Substitutions in an antibody Fv against a copper-binding protein

The target, a copper-binding protein or one domain of it: MRTIFLSALVGASVSFASYTVQANQTWQGHGVVQSISDSAVMLRHEAIPELKWPAMTMPFTLSAGATLNDAKPGDEVTFTLERAGDGFQIISLTPAR

The starting antibody Fv: VH: EVQLVESGGGLVQPKGSLKLSCAASGFTFSRYSMNWVRQAPGKGLEWVARIRSKPRNYVTYYADSVKDRFTISRDDSQSMLYLQMNNLKTEDTAMYYCVREYGEYWGQGTSVTVSS VL: DIQMTQSPASLSASVGETVTITCRASGNVSFPFAWFQQKQGKSPQLLVYNAIMLGDGVPSRFSGSGSGTQYSLKINSLQPEDFGSYYCQHDYDYPWTFGGGTKLEIK

Structure prediction before any mutation:
């Protein structure tokens, strides 16, 4: 895990430079949204070689802070995964539109 | 175990008001969108209102038939869903169901009768 | 608004038969499509979500299919507990309308 340093802030007594963040490893995939709710998304996705996943259709839990960028059923998206316990969850969807 | 329990139904006169409640348990309430769906006696299902989850900024939606008369709200700290119904009409007579997200769980319903 | 036209409105069948119920959407609703069963005097229960996925505990004799504007629910080898009303609903975009329902009765 890498320490992340924020840019210096001018005029504030609050320092973000003392803040150390441990980033979780992430993977990117590409696919089509088949359905989406507040808690989950169903994706027909291409293979993700880094995870040894074939092309498939499956549901994914959305993380609490997932960035959906107004993704809708039918959209082609790039999605970002992170580990959540023994599985994975989506932290972002980015439509190609 | 997921449970949804509606309450607050009853008999009310036209132009009256009523507030329905739904107590939720067995899941992280703040992560799910919630709905009210109604069913008039002997009729089919009608979606009434939806409120999105906290990560989606609690955005609300209403069927045209209830817009400007009904208000959906939630209290995530109490795991409660509400439906404030104002200016009630006889056509609002129905069983009202509390429904999670895309319909995976339904309550048993609370009955509302609007009659003079 | 997308309207859901469900057919047939009523259907009589015998135990052991296979039946199909259909819904047509007035516009493309993609895959966020659900089927519900409602037994007399009870709340609706989810049968199928995302057009093809069975809900928890739903017997494999139920199956969903379809895409675009046309969707079907198939019930193989009807059992006595399958009689009741069936509703489709899309979850594509506001407003999230239901079909008018199909009442499935014993012949």
């Amino acid at each position: 895990m890498r320490t992340i340093f924020l840019s210096a802030l001018v005029g504030a007594s609050v320092s973000f430079a003392s803040y150390t963040v441990q980033a979780n490893q992430t993977w990117q995939g590409h696919g089509v949204v088949q359905s989406i709710s507040d808690s989950a998304v169903m994706l027909r996705h291409e293979a993700i070689p880094e995870l040894k996943w074939p092309a498939m259709t499956m549901p994914f839990t959305l993380s609490a802070g997932a960035t959906l960028n107004d993704a809708k059923p039918g959209d082609e998206v790039t999605f970002t995964l992170e580990r959540a316990g023994d599985g994975f969850q989506i932290i972002s969807l980015t439509p190609a539109r | 175990e997921v449970q949804l329990v509606e309450s607050g139904g009853g008999l009310v006169q036209p132009k009256g008001s009523l507030k329905l409640s739904c107590a939720a348990s067995g899941f992280t309430f703040s992560r799910y969108s919630m709905n009210w769906v109604r069913q008039a006696p002997g009729k089919g299902l009608e979606w009434v209102a939806r409120i999105r989850s906290k990560p989606r900024n609690y955005v609300t939606y209403y069927a045209d038939s209830v817009k400007d008369r009904f208000t959906i709200s939630r209290d995530d700290s109490q795991s409660m869903l509400y439906l404030q119904m104002n200016n009630l009409k006889t056509e609002d007579t129905a069983m009202y169901y509390c429904v999670r997200e895309y319909g995976e769980y339904w309550g048993q319903g609370t009955s509302v009768t609007v009659s003079s | 608004d997308i309207q859901m036209t469900q057919s047939p409105a009523s259907l009589s069948a015998s135990v052991g038969e296979t039946v199909t119920i259909t819904c047509r959407a007035s516009g493309n609703v993609s895959f966020p499509f659900a089927w519900f069963q409602q037994k007399q005097g009870k709340s609706p229960q989810l049968l199928v979500y995302n057009a093809i996925m069975l809900g928890d505990g739903v017997p494999s004799r139920f199956s969903g299919s379809g895409s675009g504007t046309q969707y079907s629910l198939k019930i193989n080898s009807l059992q006595p507990e399958d009689f009741g009303s069936y509703y489709c609903q899309h979850d594509y975009d506001y407003p999230w309308t239901f079909g008018g329902g199909t009442k499935l009765e014993i012949k």

The site centred on the target loop S37, D38 and S39, held by the heavy chain, which also reached A64, A66 and L68 in another loop. The light chain covered the strand residues Q34, S35 and M42 and the loop residue P73. All structures were computed, and every gain or loss of binding was a prediction, never a measurement. Antibody residues are labelled heavy or light and numbered sequentially along each chain; unlabelled residues are the target's. Each mutant was made from, and compared with, the best design so far, called the reference.

The first mutant was heavy R52Q + light S30D. Heavy R52 formed a salt bridge with D38, while light S30 grazed P73. Predicted affinity decreased sharply, and no reliable pose emerged. Glutamine cannot supply a charge to pair with aspartate, a likely cost, although the light substitution may have contributed.

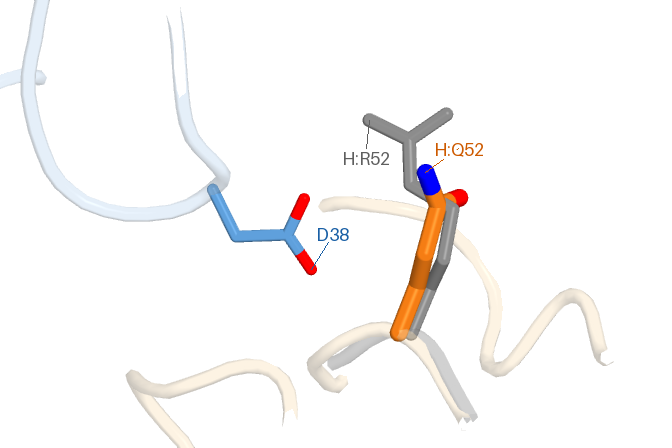
Heavy R52Q beside D38, overlaid on the reference pose, with the old side chain gray, the new one orange and target residues blue. Throughout, dashed lines are the polar contacts of just the one model drawn; the text follows the consensus of the predictions, so the two can differ.

Heavy R31Q + light M53G changed residues that rested against A64 and M42, respectively. The pair was predicted to bind far worse and could not be placed with confidence. Glycine has no side chain to meet a methionine, and glutamine is shorter than arginine, so packing may have suffered in both chains.

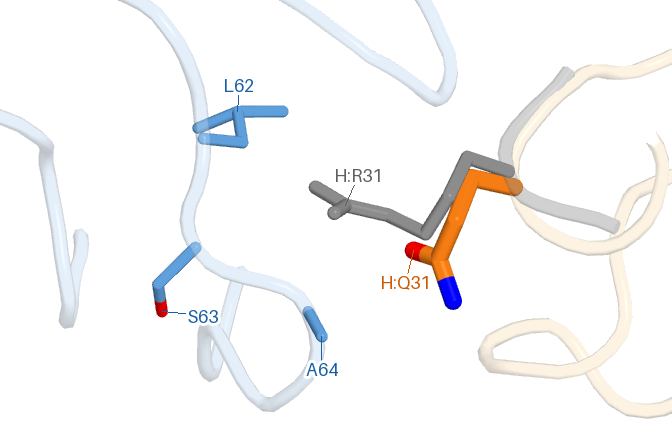
Heavy R31Q near L62, S63 and A64, overlaid on the reference pose.

In heavy R56Y + light N50H, the original arginine lay against D38 and L68 and hydrogen-bonded to the A66 backbone. The asparagine bonded to S35 and touched M42. This mutant scored below the reference, with an uncertain pose. Rigid rings might not reproduce the hydrogen-bond geometry of either original side chain.

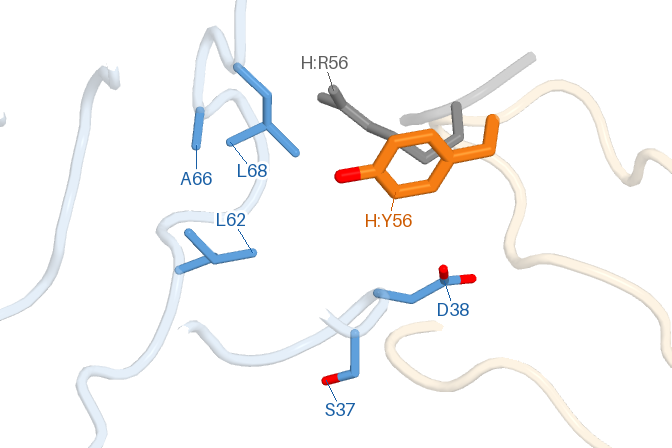
Heavy R56Y with S37, D38, L62, A66 and L68.

Heavy R52Y + heavy E101H altered the D38 salt bridge together with a glutamate that hydrogen-bonded to S37 and S39, close to the like charge of D38. By the model, binding became much less likely. No dependable pose was found, but losing two polar partners of the central loop probably outweighed any relief from repulsion.

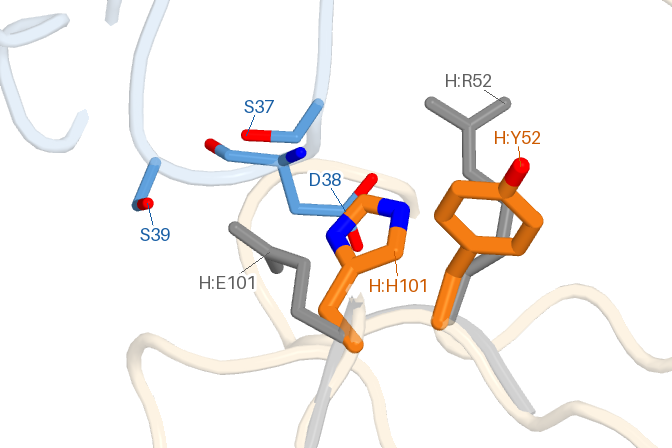
Heavy E101H + heavy R52Y around S37, D38 and S39, overlaid on the reference pose.

Heavy R56I + heavy E101Q replaced the partner of the A66 backbone and neutralized the partner of S37 and S39. The combination was predicted to impair binding severely, leaving the pose unresolved. An isoleucine side chain cannot hydrogen-bond, and an amide accepts hydrogen bonds less strongly than a carboxylate; either could have mattered.

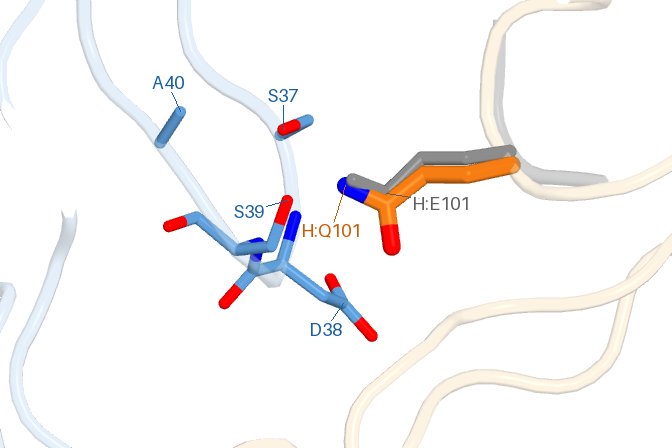
Heavy E101Q beside S37, D38, S39 and A40, overlaid on the reference pose.

Heavy R52Y + heavy Y102T + light N50Y involved the bridge to D38, a marginal contact with S37 and the hydrogen bond to S35. It scored far below the reference and had no convincing placement. The missing positive charge was again a suspect, as was a bulky ring against the strand.

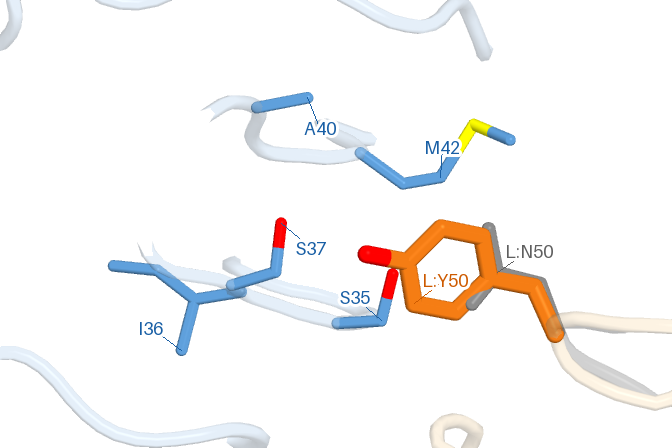
Light N50Y near S35, I36, S37, A40 and M42, overlaid on the reference pose.

Light S30Y + light M53N + light Y92S changed residues that brushed P73, packed on M42 and packed on P73, in that order. Predicted affinity decreased. Neither light Y30 nor light S92 held a lasting contact, and light N53 only skimmed M42. Methionine and proline offer nonpolar surfaces, which the smaller, polar replacements probably covered poorly.

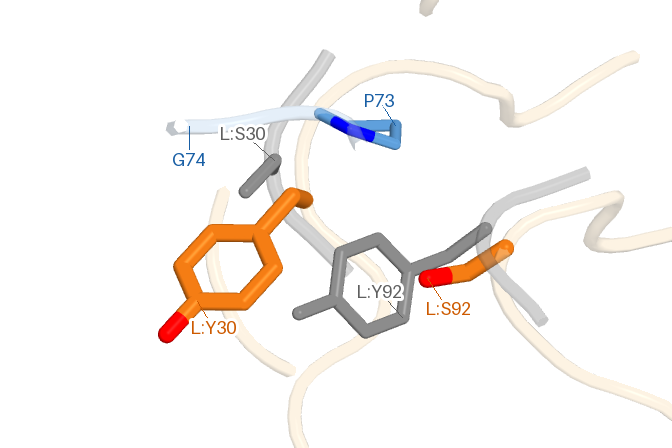
Light S30Y + light Y92S beside P73 and G74.

Heavy R31H + light F31V + light Y92D replaced the side chains lying on A64, Q34 and P73. The mutant was predicted to bind much worse, and its pose was unreliable. All three replacements were smaller, and aspartate put a charge where a ring had met proline, so lost packing was a plausible cause.

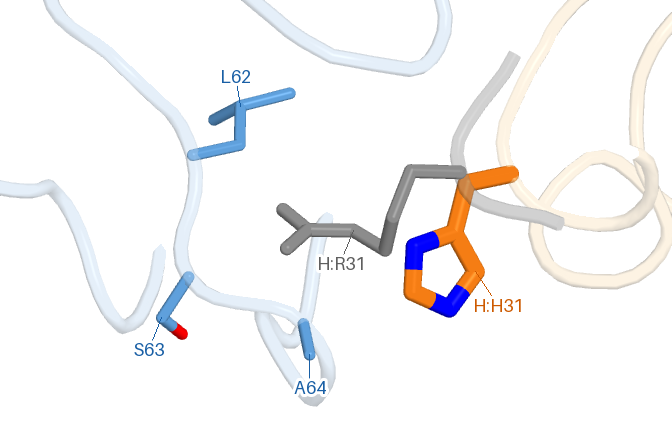
Heavy R31H with L62, S63 and A64.

Heavy R31N + heavy R56T + light F31W changed the arginines at A64 and A66 and the phenylalanine at Q34. Binding was far less likely, by the model, which settled on no clear pose. The short heavy-chain replacements may have failed to reach the target loop, obscuring any effect of the larger light-chain ring.

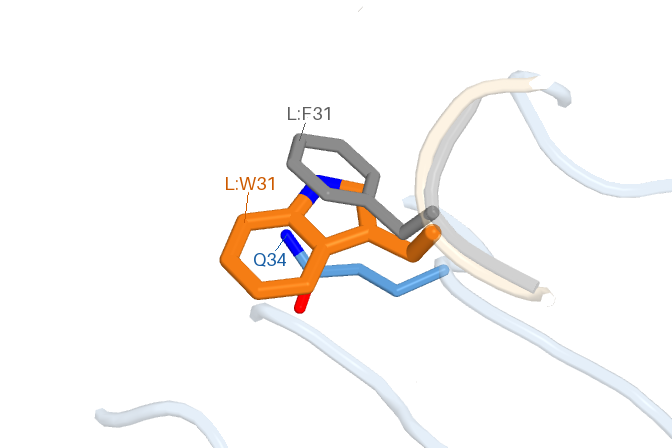
Light F31W beside Q34, overlaid on the reference pose.

Heavy E101Q + light S30R revisited the glutamate bonded to S37 and S39 and the serine at the edge of P73. Predicted affinity fell steeply, with no trustworthy pose. Heavy E101Q had now accompanied two different partners with similar results, suggesting, without proving, that the carboxylate was useful despite neighbouring D38.

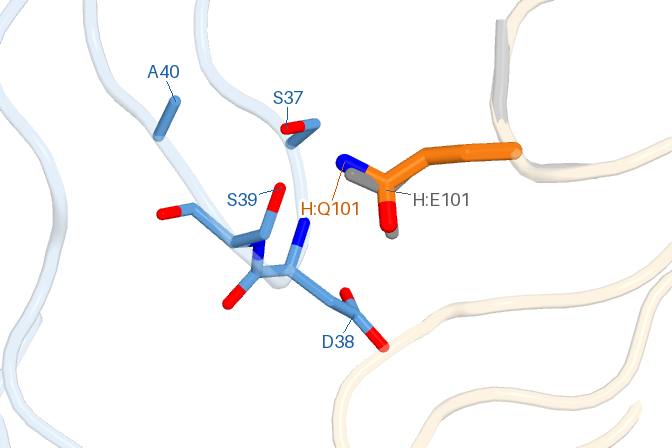
Heavy E101Q with S37, D38, S39 and A40, overlaid on the reference pose.

Light P32R + light N50R + light Y92R replaced two residues packed on P73 and the hydrogen-bond partner of S35. These were predicted to impair binding greatly, and the complex could not be modelled confidently. Three long, positive side chains probably suited this uncharged patch badly, and removing proline may have loosened the binding loop.

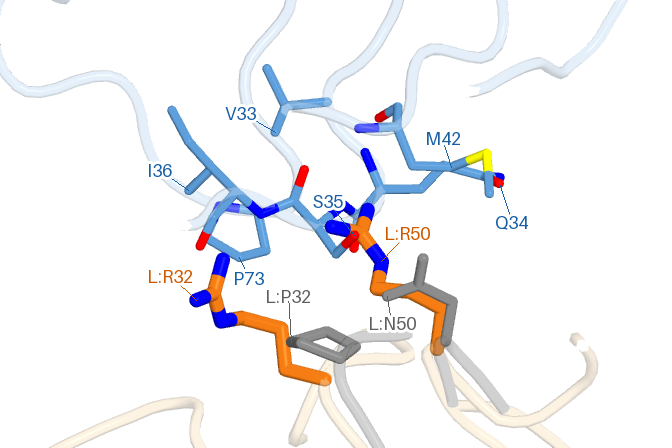
Light N50R + light P32R near V33, Q34, S35, I36, M42 and P73, overlaid on the reference pose.

In heavy S33T + heavy R56T + heavy Y102A, the serine had packed on D38, the arginine had reached A66 and L68, and the tyrosine had grazed S37. The mutant scored far below the reference, its placement uncertain. Threonine at heavy 56 probably lacked reach, and an extra methyl at heavy 33 might have crowded D38.

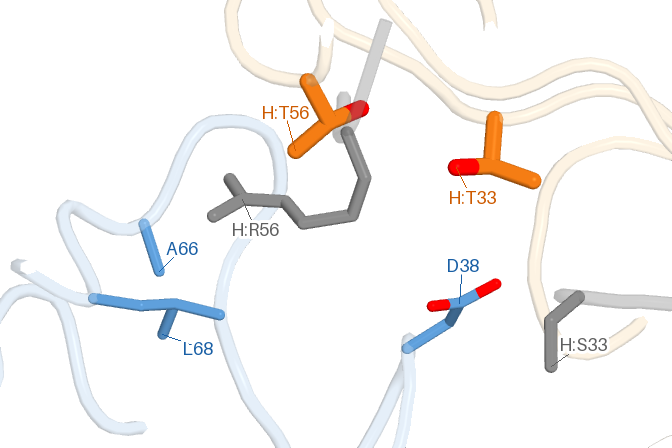
Heavy R56T + heavy S33T with D38, A66 and L68, overlaid on the reference pose.

Heavy P55W + light V29I changed a proline that just reached A64 and a valine with no lasting target contact. The pair was predicted to bind better and became the reference. Heavy W55 lay against A64 and G65, while light I29 still made no steady contact. Alanine and glycine leave room for a broad ring to approach the backbone, making tryptophan the likelier contributor, though it was never tested alone.

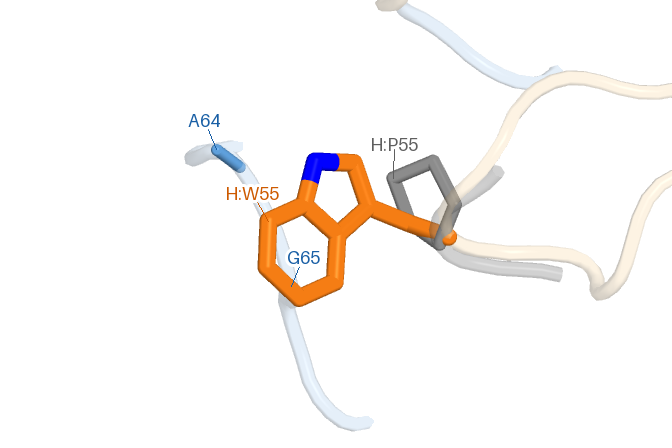
Heavy P55W beside A64 and G65.

On this background came heavy Y32P + heavy S53R + light S30I. The tyrosine packed on S39, heavy S53 bonded to D38 through both backbone and side chain, and light S30 brushed Q34 and P73. Predicted affinity decreased greatly, and no firm pose remained. Proline may have distorted its loop, and arginine may have been too long to fit, despite complementing the charge of D38.

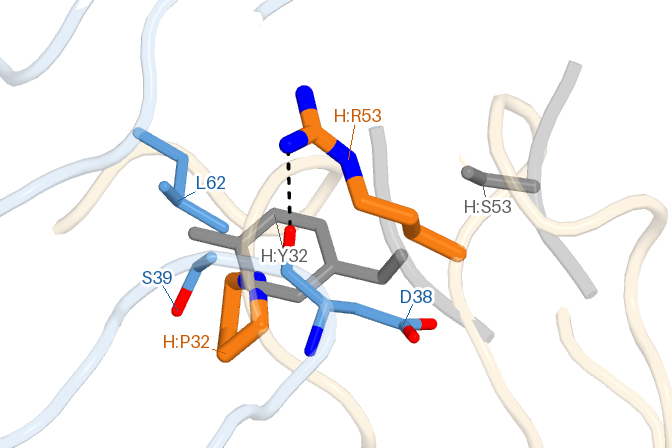
Heavy S53R + heavy Y32P near D38, S39 and L62.

Heavy R31Y + heavy Y32R + light Y92Q changed the residues against A64, S39 and P73. This mutant was predicted to bind far worse. Heavy Y31 still packed on A64, heavy R32 hydrogen-bonded to S39, and light Q92 bonded to the P73 backbone. Heavy E101 gained a bond to the D38 backbone but lost one to the S39 backbone, and both it and heavy S33 stopped packing on D38. The new bonds apparently did not repay a looser fit around the central loop.

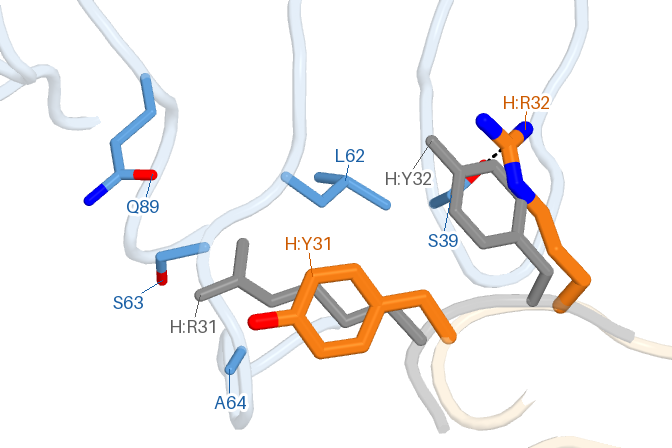
Heavy R31Y + heavy Y32R with S39, L62, S63, A64 and Q89.

Heavy S53I + heavy Y102N + light F33L altered a serine bonded to D38, a tyrosine grazing S37 and a phenylalanine without steady target contact. The set was predicted to improve binding and became the reference. Heavy I53 kept the backbone bond and packing on D38, giving up the side-chain bond. Heavy N102 remained marginal, and light L33 had no lasting contact. Elsewhere, heavy E101 gained a bond to the D38 backbone and light S30 settled on P73. A subtle reseating may explain the gain, but no single substitution could be credited.

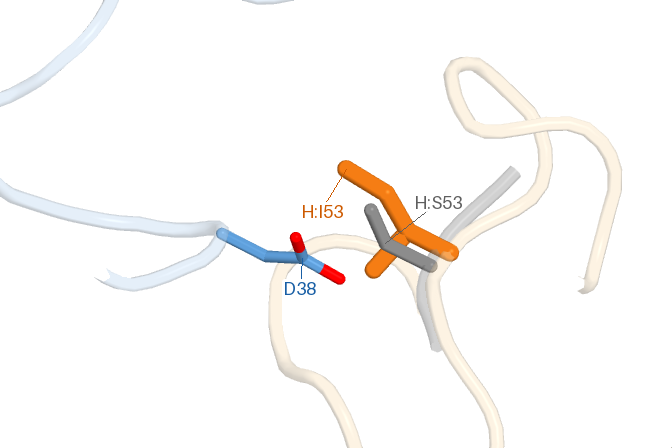
Heavy S53I beside D38.

Heavy Y32V + light F31L + light Y92R replaced the aromatic rings on S39, Q34 and P73. It scored far below the new reference. Heavy V32 hardly reached S39, light L31 still packed on Q34, and light R92 bonded to the P73 backbone. Packing was lost between heavy E101 and D38, and between M42 and both light N50 and light M53. The rings may therefore have helped seat the wider interface.

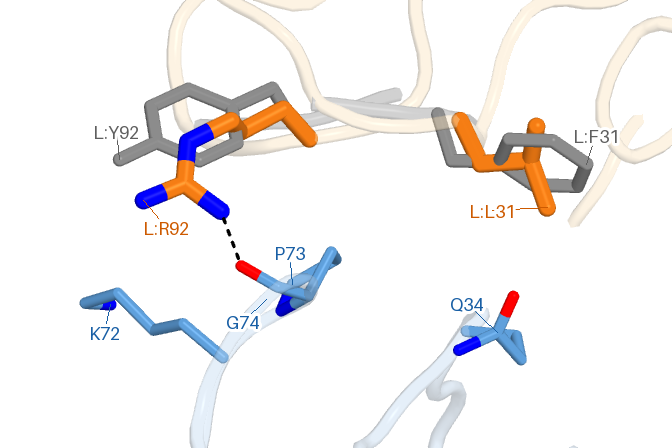
Light Y92R + light F31L near Q34, K72, P73 and G74, with the reference overlaid on the mutant's pose.

Heavy R52H + heavy I53Y changed the salt bridge to D38 and the adjacent isoleucine packed on it. By the model, this pair was much less likely to bind, and its pose was undetermined. Histidine is shorter than arginine and mostly neutral, so it probably could not maintain the bridge, while tyrosine may have crowded the loop.

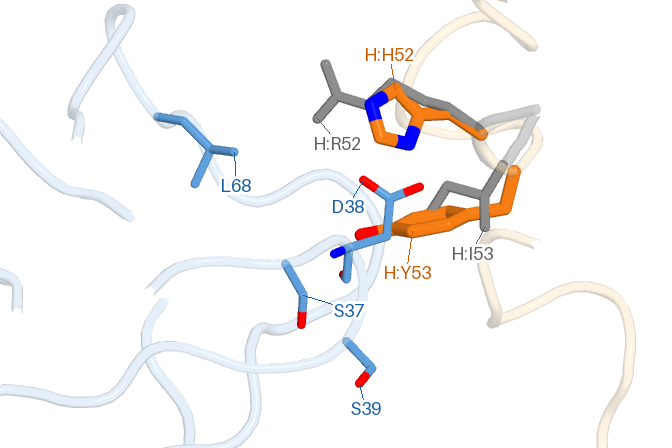
Heavy I53Y + heavy R52H near S37, D38, S39 and L68, overlaid on the reference pose.

The best design overall carried heavy S53I + heavy P55W + heavy Y102N + light V29I + light F33L. It was predicted to bind far better than the start, with a moderately confident interface.

Its sequence: VH: EVQLVESGGGLVQPKGSLKLSCAASGFTFSRYSMNWVRQAPGKGLEWVARIRIKWRNYVTYYADSVKDRFTISRDDSQSMLYLQMNNLKTEDTAMYYCVRENGEYWGQGTSVTVSS VL: DIQMTQSPASLSASVGETVTITCRASGNISFPLAWFQQKQGKSPQLLVYNAIMLGDGVPSRFSGSGSGTQYSLKINSLQPEDFGSYYCQHDYDYPWTFGGGTKLEIK

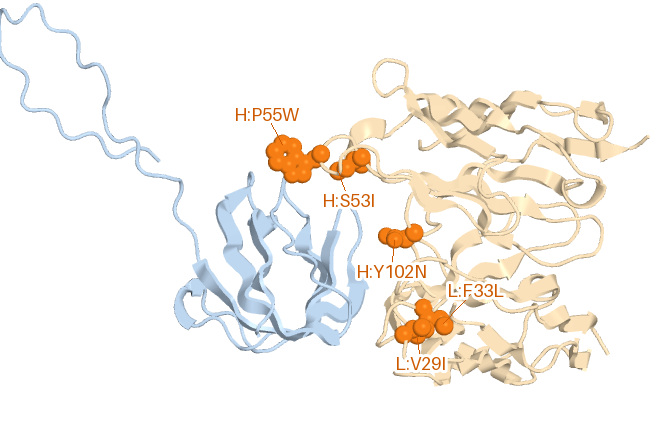
The whole final complex, with the target pale blue, the binder pale orange and side chains differing from the start as orange spheres.

The predictions favored a polar grip on the central loop: a positive heavy R52 paired with D38, and a carboxylate at heavy 101 bonded to S37 and S39. Around it, they favored a small heavy S33, an aromatic heavy Y32 and a moderately sized residue at heavy 53, where the backbone bond persisted and the hydroxyl appeared dispensable. At the other loop, the best model had long arginines at heavy 31 and 56 bonding to the L62 and A66 backbones, with heavy W55 covering G65. In the light chain, it had F31 on Q34, N50 bonded to S35, M53 on M42, and S30, P32 and Y92 around P73.

Because substitutions always came in groups, these preferences remained inferences. The predictions argued against neutralizing heavy R52 or heavy E101, shortening the arginines, placing very large side chains at heavy 53, adding charge around P73, and trading aromatic packing for an isolated hydrogen bond.